Interviewer: What surface does this binder cover?

Designer: A largely acidic patch of 2-iminobutanoate/2-iminopropanoate deaminase, made of one helix face and neighbouring loops. The binder has 63 residues and two helices. All structures and outcomes here are computed predictions, plausible but unconfirmed by measurement.

Interviewer: The target sequence is: MTIKRLQPEERLTGAVVHGHTVYLAGQVADDPTLDAEGQTADILRQIDALLAEAGTSSARLLSVQIFLSDMNDMAAMNRAWDAWLDRDAKPARATVEARLADPRWKVEITGIAALP

The starting binder is: MSEEERKKIERKIVKEPIEFFKALKIKYEEKAVKEGGSPETYKIIRDAKQIKKGLFQILRELQ

Round one edits the binder with I13->E, P17->A, K31->E and E35->K. Is that likely to harm binding?

Designer: No, it is predicted to help, and this becomes the reference, the best design so far, on which new edits are made. These first-helix positions have no lasting target contact before or after, and binder K22 loses its salt bridge to target D31. Removing proline may steady the helix, but no edit is isolated.

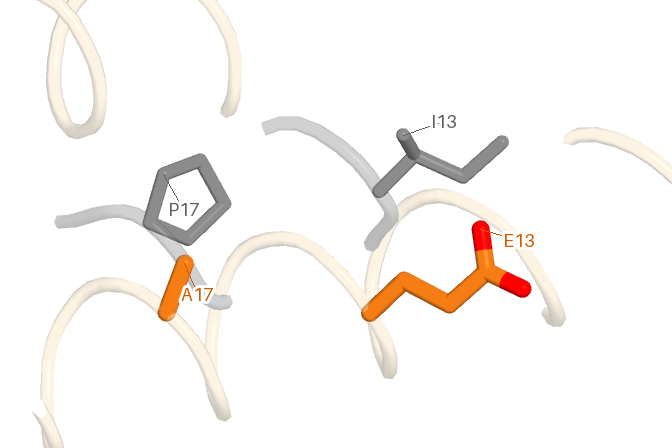
I13->E and P17->A, with no target residue near enough to draw; close-ups show old side chains gray, new ones orange and target residues blue. Dashes in these pictures mark polar contacts in a single prediction; some don't hold up in repeat predictions, and the text doesn't count them.

Interviewer: Sort V33->A with K52->R: stronger binder, weaker binder or no change?

Designer: Much weaker, by prediction. In the reference, binder V33 rests against target D48 and binder K52 pairs with target D30. The variant cannot be placed reliably, so lost packing from the smaller alanine is only a guess.

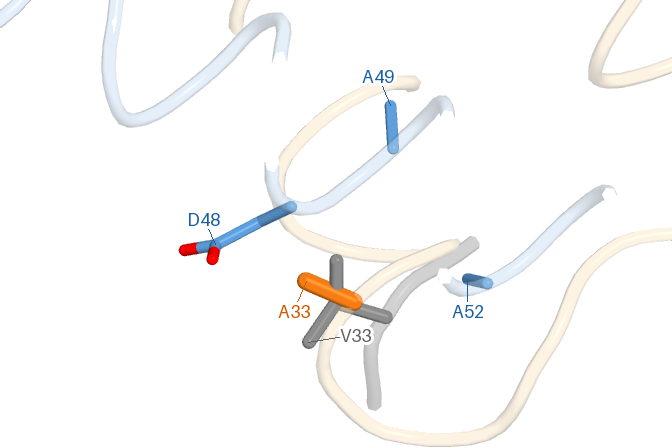
V33->A beside target D48, A49 and A52.

Interviewer: Does F56->H with R60->W outperform the reference?

Designer: No, it is predicted to underperform. Binder F56 covers target D31 and P32, while binder R60 sits near the similarly charged target R104. Polar histidine may suit that loop less well, though the variant's placement is uncertain.

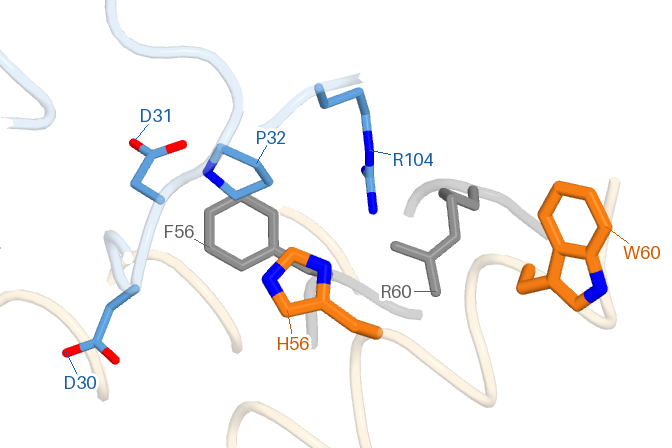
F56->H and R60->W with target D30, D31, P32 and R104.

Interviewer: Are E30->W, V33->R and R60->Y likely to be harmful?

Designer: Yes, likely very harmful, with no dependable bound structure. Binder E30 only grazes target R45 beforehand. Tryptophan there and arginine replacing the compact V33 might crowd the target helix, but R60->Y could also contribute.

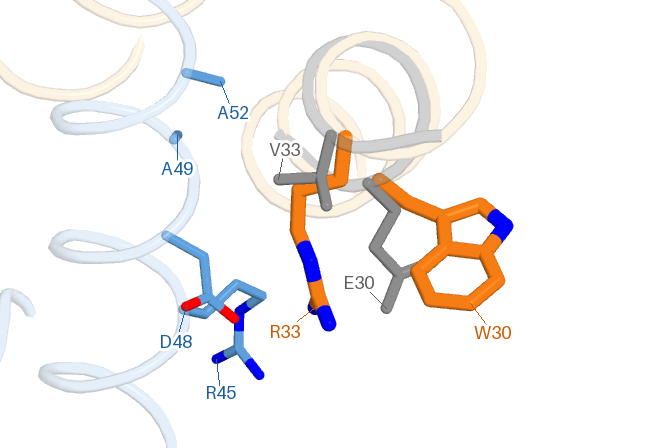
V33->R and E30->W, overlaid on the reference pose, with target R45, D48, A49 and A52.

Interviewer: Where do Y42->R and K49->H fall: stronger, weaker or unchanged?

Designer: Far weaker in the model. On the binder's second helix, Y42 lies against target E53 and hydrogen-bonds to its backbone, while binder K49 forms a salt bridge with target E9. Both interactions are plausibly disrupted, although the new contacts cannot be trusted.

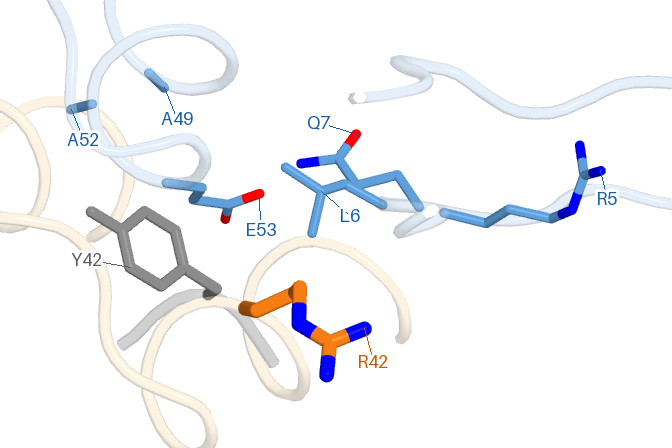
Y42->R near target Q7, A49, A52 and E53.

Interviewer: Does the variant with E29->R, Y42->S and F56->Y beat the reference?

Designer: No, predicted binding falls sharply, and no convincing arrangement emerges. Binder E29 pairs with target R45, which arginine could repel, and serine lacks the ring that covers target E53. Their effects cannot be separated from that of F56->Y.

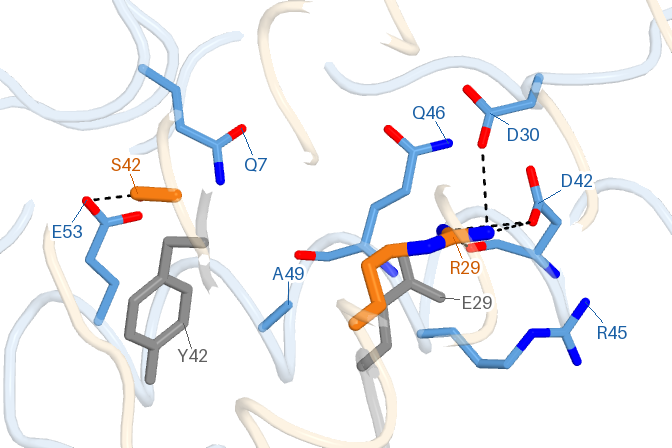
E29->R and Y42->S with target D42, R45, Q46, A49 and E53.

Interviewer: Would E10->L and K35->E hurt binding?

Designer: No, they are likely neutral. Neither first-helix position holds a target contact with either side chain, which fits the result. The reference stays.

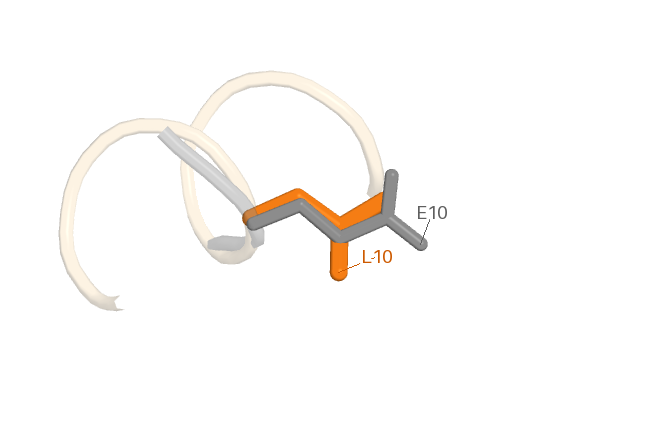
E10->L, with no target residue close enough to show.

Interviewer: Stronger, weaker or no change for V33->E, R46->H and K49->T?

Designer: Much weaker is the prediction. Binder R46 leans on target Q7 and pairs with target E53, as binder K49 does with target E9. The edits remove those positive charges and put an acid near target D48. Charge mismatch is a reasonable inference, without a reliable structure to confirm it.

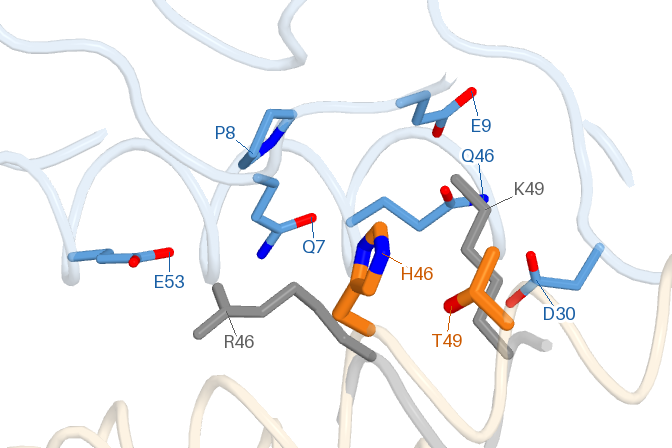
R46->H and K49->T with target Q7, E9, D30, Q46 and E53.

Interviewer: Do I26->Y, K52->E and R60->K together outperform the reference?

Designer: Yes, they are predicted to, and all are carried forward. Binder Y26 keeps the packing against target R45 and adds hydrogen bonds to it and target D42. Binder K22 and K25 gain salt bridges to target D31 and D42, respectively. Those gains may offset binder E52, which trades a salt bridge for like charge near target D30 and D31. Binder K60 remains near target R104.

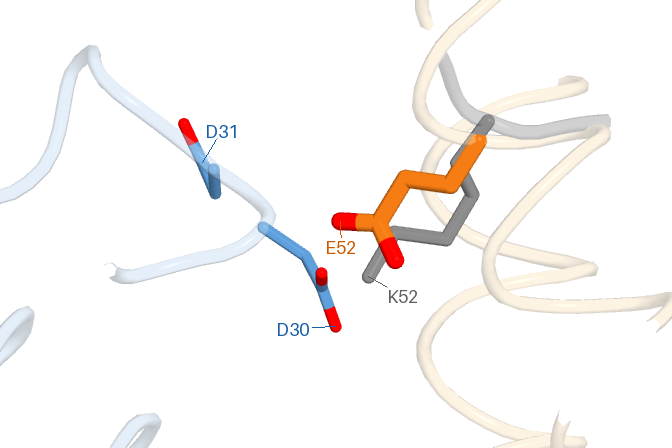
K52->E beside target D30 and D31.

Interviewer: Is harm likely from Y26->K, K27->Y and V33->E?

Designer: Yes, severe harm is expected, and the binding arrangement becomes uncertain. Lysine replaces a ring hydrogen-bonded to target D42 and R45, and glutamate again replaces valine beside target D48, possibly causing repulsion. Binder K27 has no persistent contact to lose.

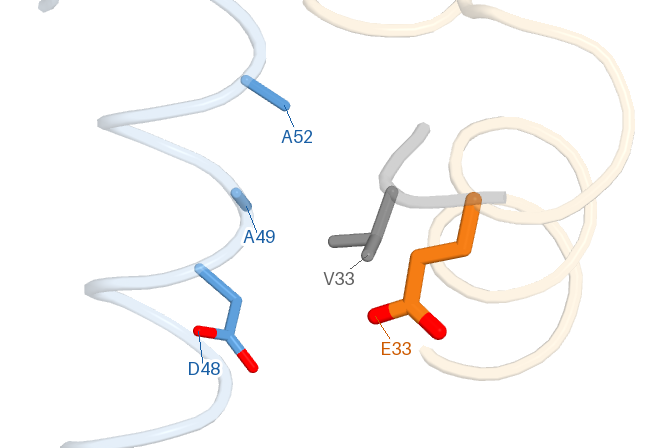
V33->E with target D48, A49 and A52.

Interviewer: Which bin takes Y26->I with E52->I: stronger, weaker or no change?

Designer: Stronger, as modelled, making this the new reference. Binder I26 still meets target R45, though the tyrosine's hydrogen bonds go, as does the bridge from binder K25 to target D42. Binder I52 sits against target D30 without bringing negative charge to an acidic loop. That relief probably outweighs the losses, although the edits come together.

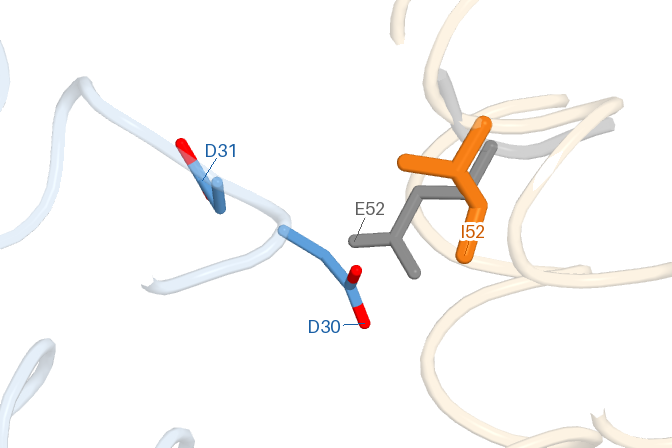
E52->I beside target D30 and D31.

Interviewer: Does E30->Q with A32->Q bind better than the reference?

Designer: No, it is computed to bind worse. Binder Q30 loses a glancing contact with target R45, and binder position 32 goes from brushing target A52 to packing against target A49. Elsewhere, binder Y42 loses its hydrogen bond to target E53, and binder R46 lets go of target Q7 and E53, which may explain the decline.

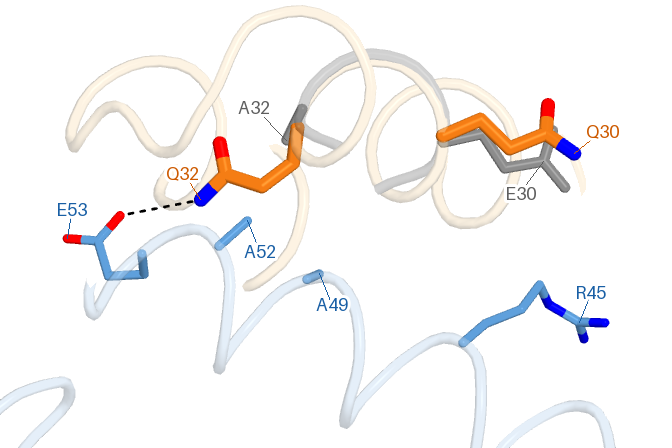
A32->Q and E30->Q with target R45, A49, A52 and E53.

Interviewer: Are I26->K, P39->K and A48->L likely to damage binding?

Designer: No, they are predicted to be neutral, and are not kept. Binder K26 lies along target R45 as isoleucine does, despite the shared charge, and binder E30 gains packing there, perhaps compensating. Binder positions 39 and 48 still have no steady contact.

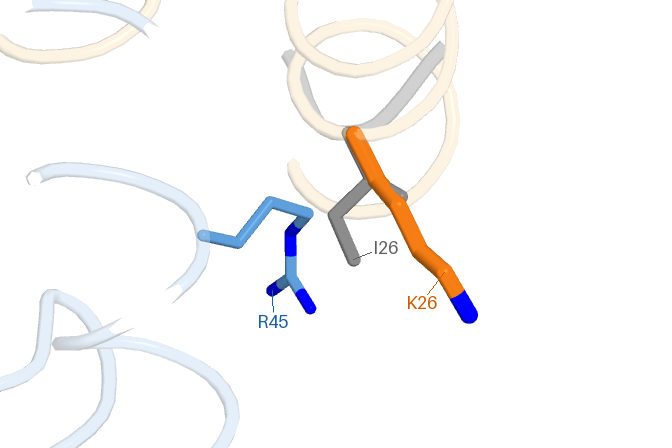
I26->K beside target R45.

Interviewer: How would you sort E29->Q, I52->A and F56->I: stronger, weaker or unchanged?

Designer: Much weaker, the model suggests. Binder position 29 shifts its packing from target Q46 to R45, keeping target A49. Binder A52 no longer reaches target D30, binder I56 keeps target D31 but loses P32, and binder K25 stops packing against target D30. Thinner coverage of that loop is a plausible cause.

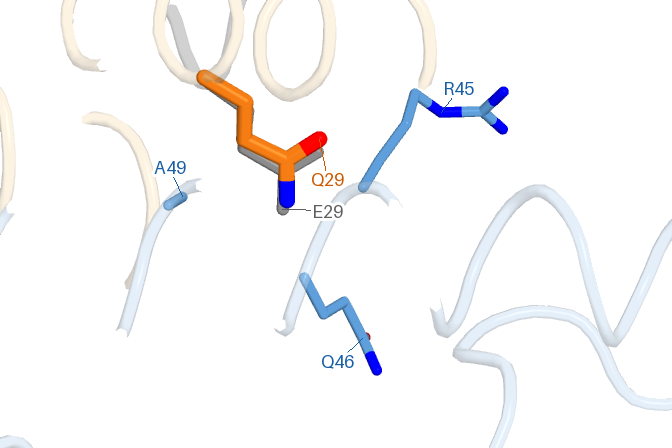
E29->Q with target R45, Q46 and A49.

Interviewer: Does E19->R with I52->T outperform the reference?

Designer: No, it is expected to underperform. Binder R19 removes a like charge near target D31 but finds no lasting partner. Binder T52 only skims target D30, so the loss of isoleucine's fuller packing may be the cost.

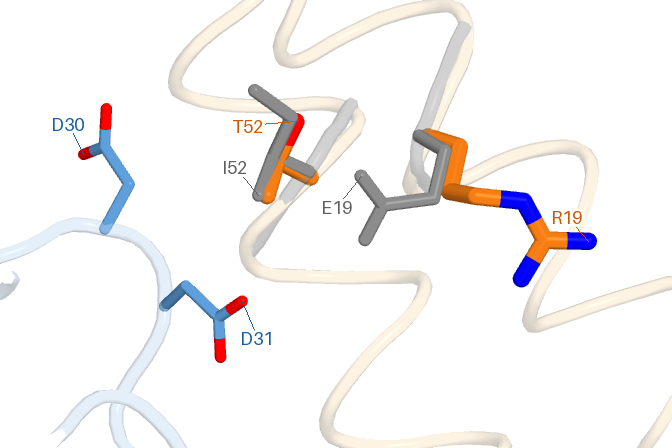
I52->T and E19->R with target D30 and D31.

Interviewer: Are V33->R, K49->R, K53->R and F56->Y likely to be harmful?

Designer: Yes, a large loss is predicted. Binder R49 keeps lysine's links to target D30 and Q46 and adds a hydrogen bond to target Q7. Binder R53 gains salt bridges to target E9 and D30, and binder Y56 hydrogen-bonds to target D31. However, binder R33 hardly reaches target D48, and binder K25 and E29 lose packing against target D30 and A49. Snug fit may matter more than added polar bonds, but the contacts do not fully explain the drop.

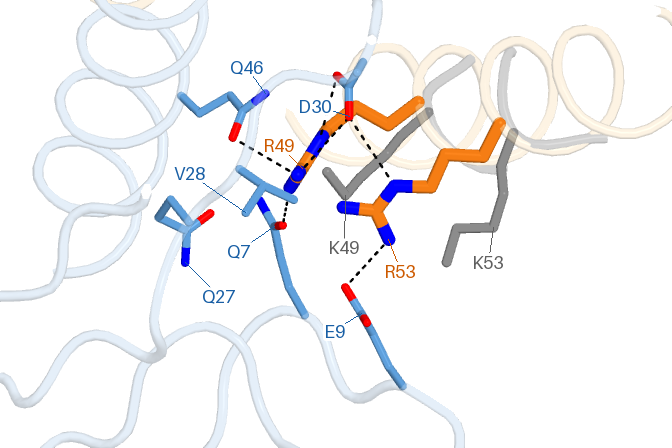
K49->R and K53->R with target Q7, E9, D30 and Q46.

Interviewer: Which design is best overall?

Designer: The round eleven reference, predicted to bind far better than the start. It carries I13->E, P17->A, K31->E, E35->K, K52->I and R60->K.

Its sequence is: MSEEERKKIERKEVKEAIEFFKALKIKYEEEAVKKGGSPETYKIIRDAKQIIKGLFQILKELQ

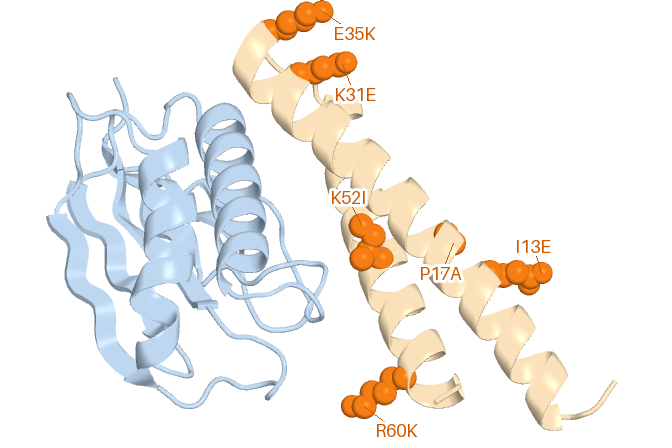
The final complex, with the target pale blue, the binder pale orange and side chains that differ from the start as orange spheres.

Interviewer: What does this target want from a binder?

Designer: The predictions favor positive side chains facing its acids: binder K22 at target D31, binder K25 and K49 at target D30, and binder R46 at target E53. They also favor close packing, with binder I52 and F56 over the target's D30 to P32 loop, compact binder V33 at target D48, and binder Y42 bonded to the backbone of target E53. Binder I26 and E29 cover the target helix, and position 26 appears fairly tolerant.

They disfavor combinations that replace binder V33, Y42 or F56, shrink I52, or strip positive charge from R46 and K49. Since the edits always come in groups, each single-position preference remains an inference.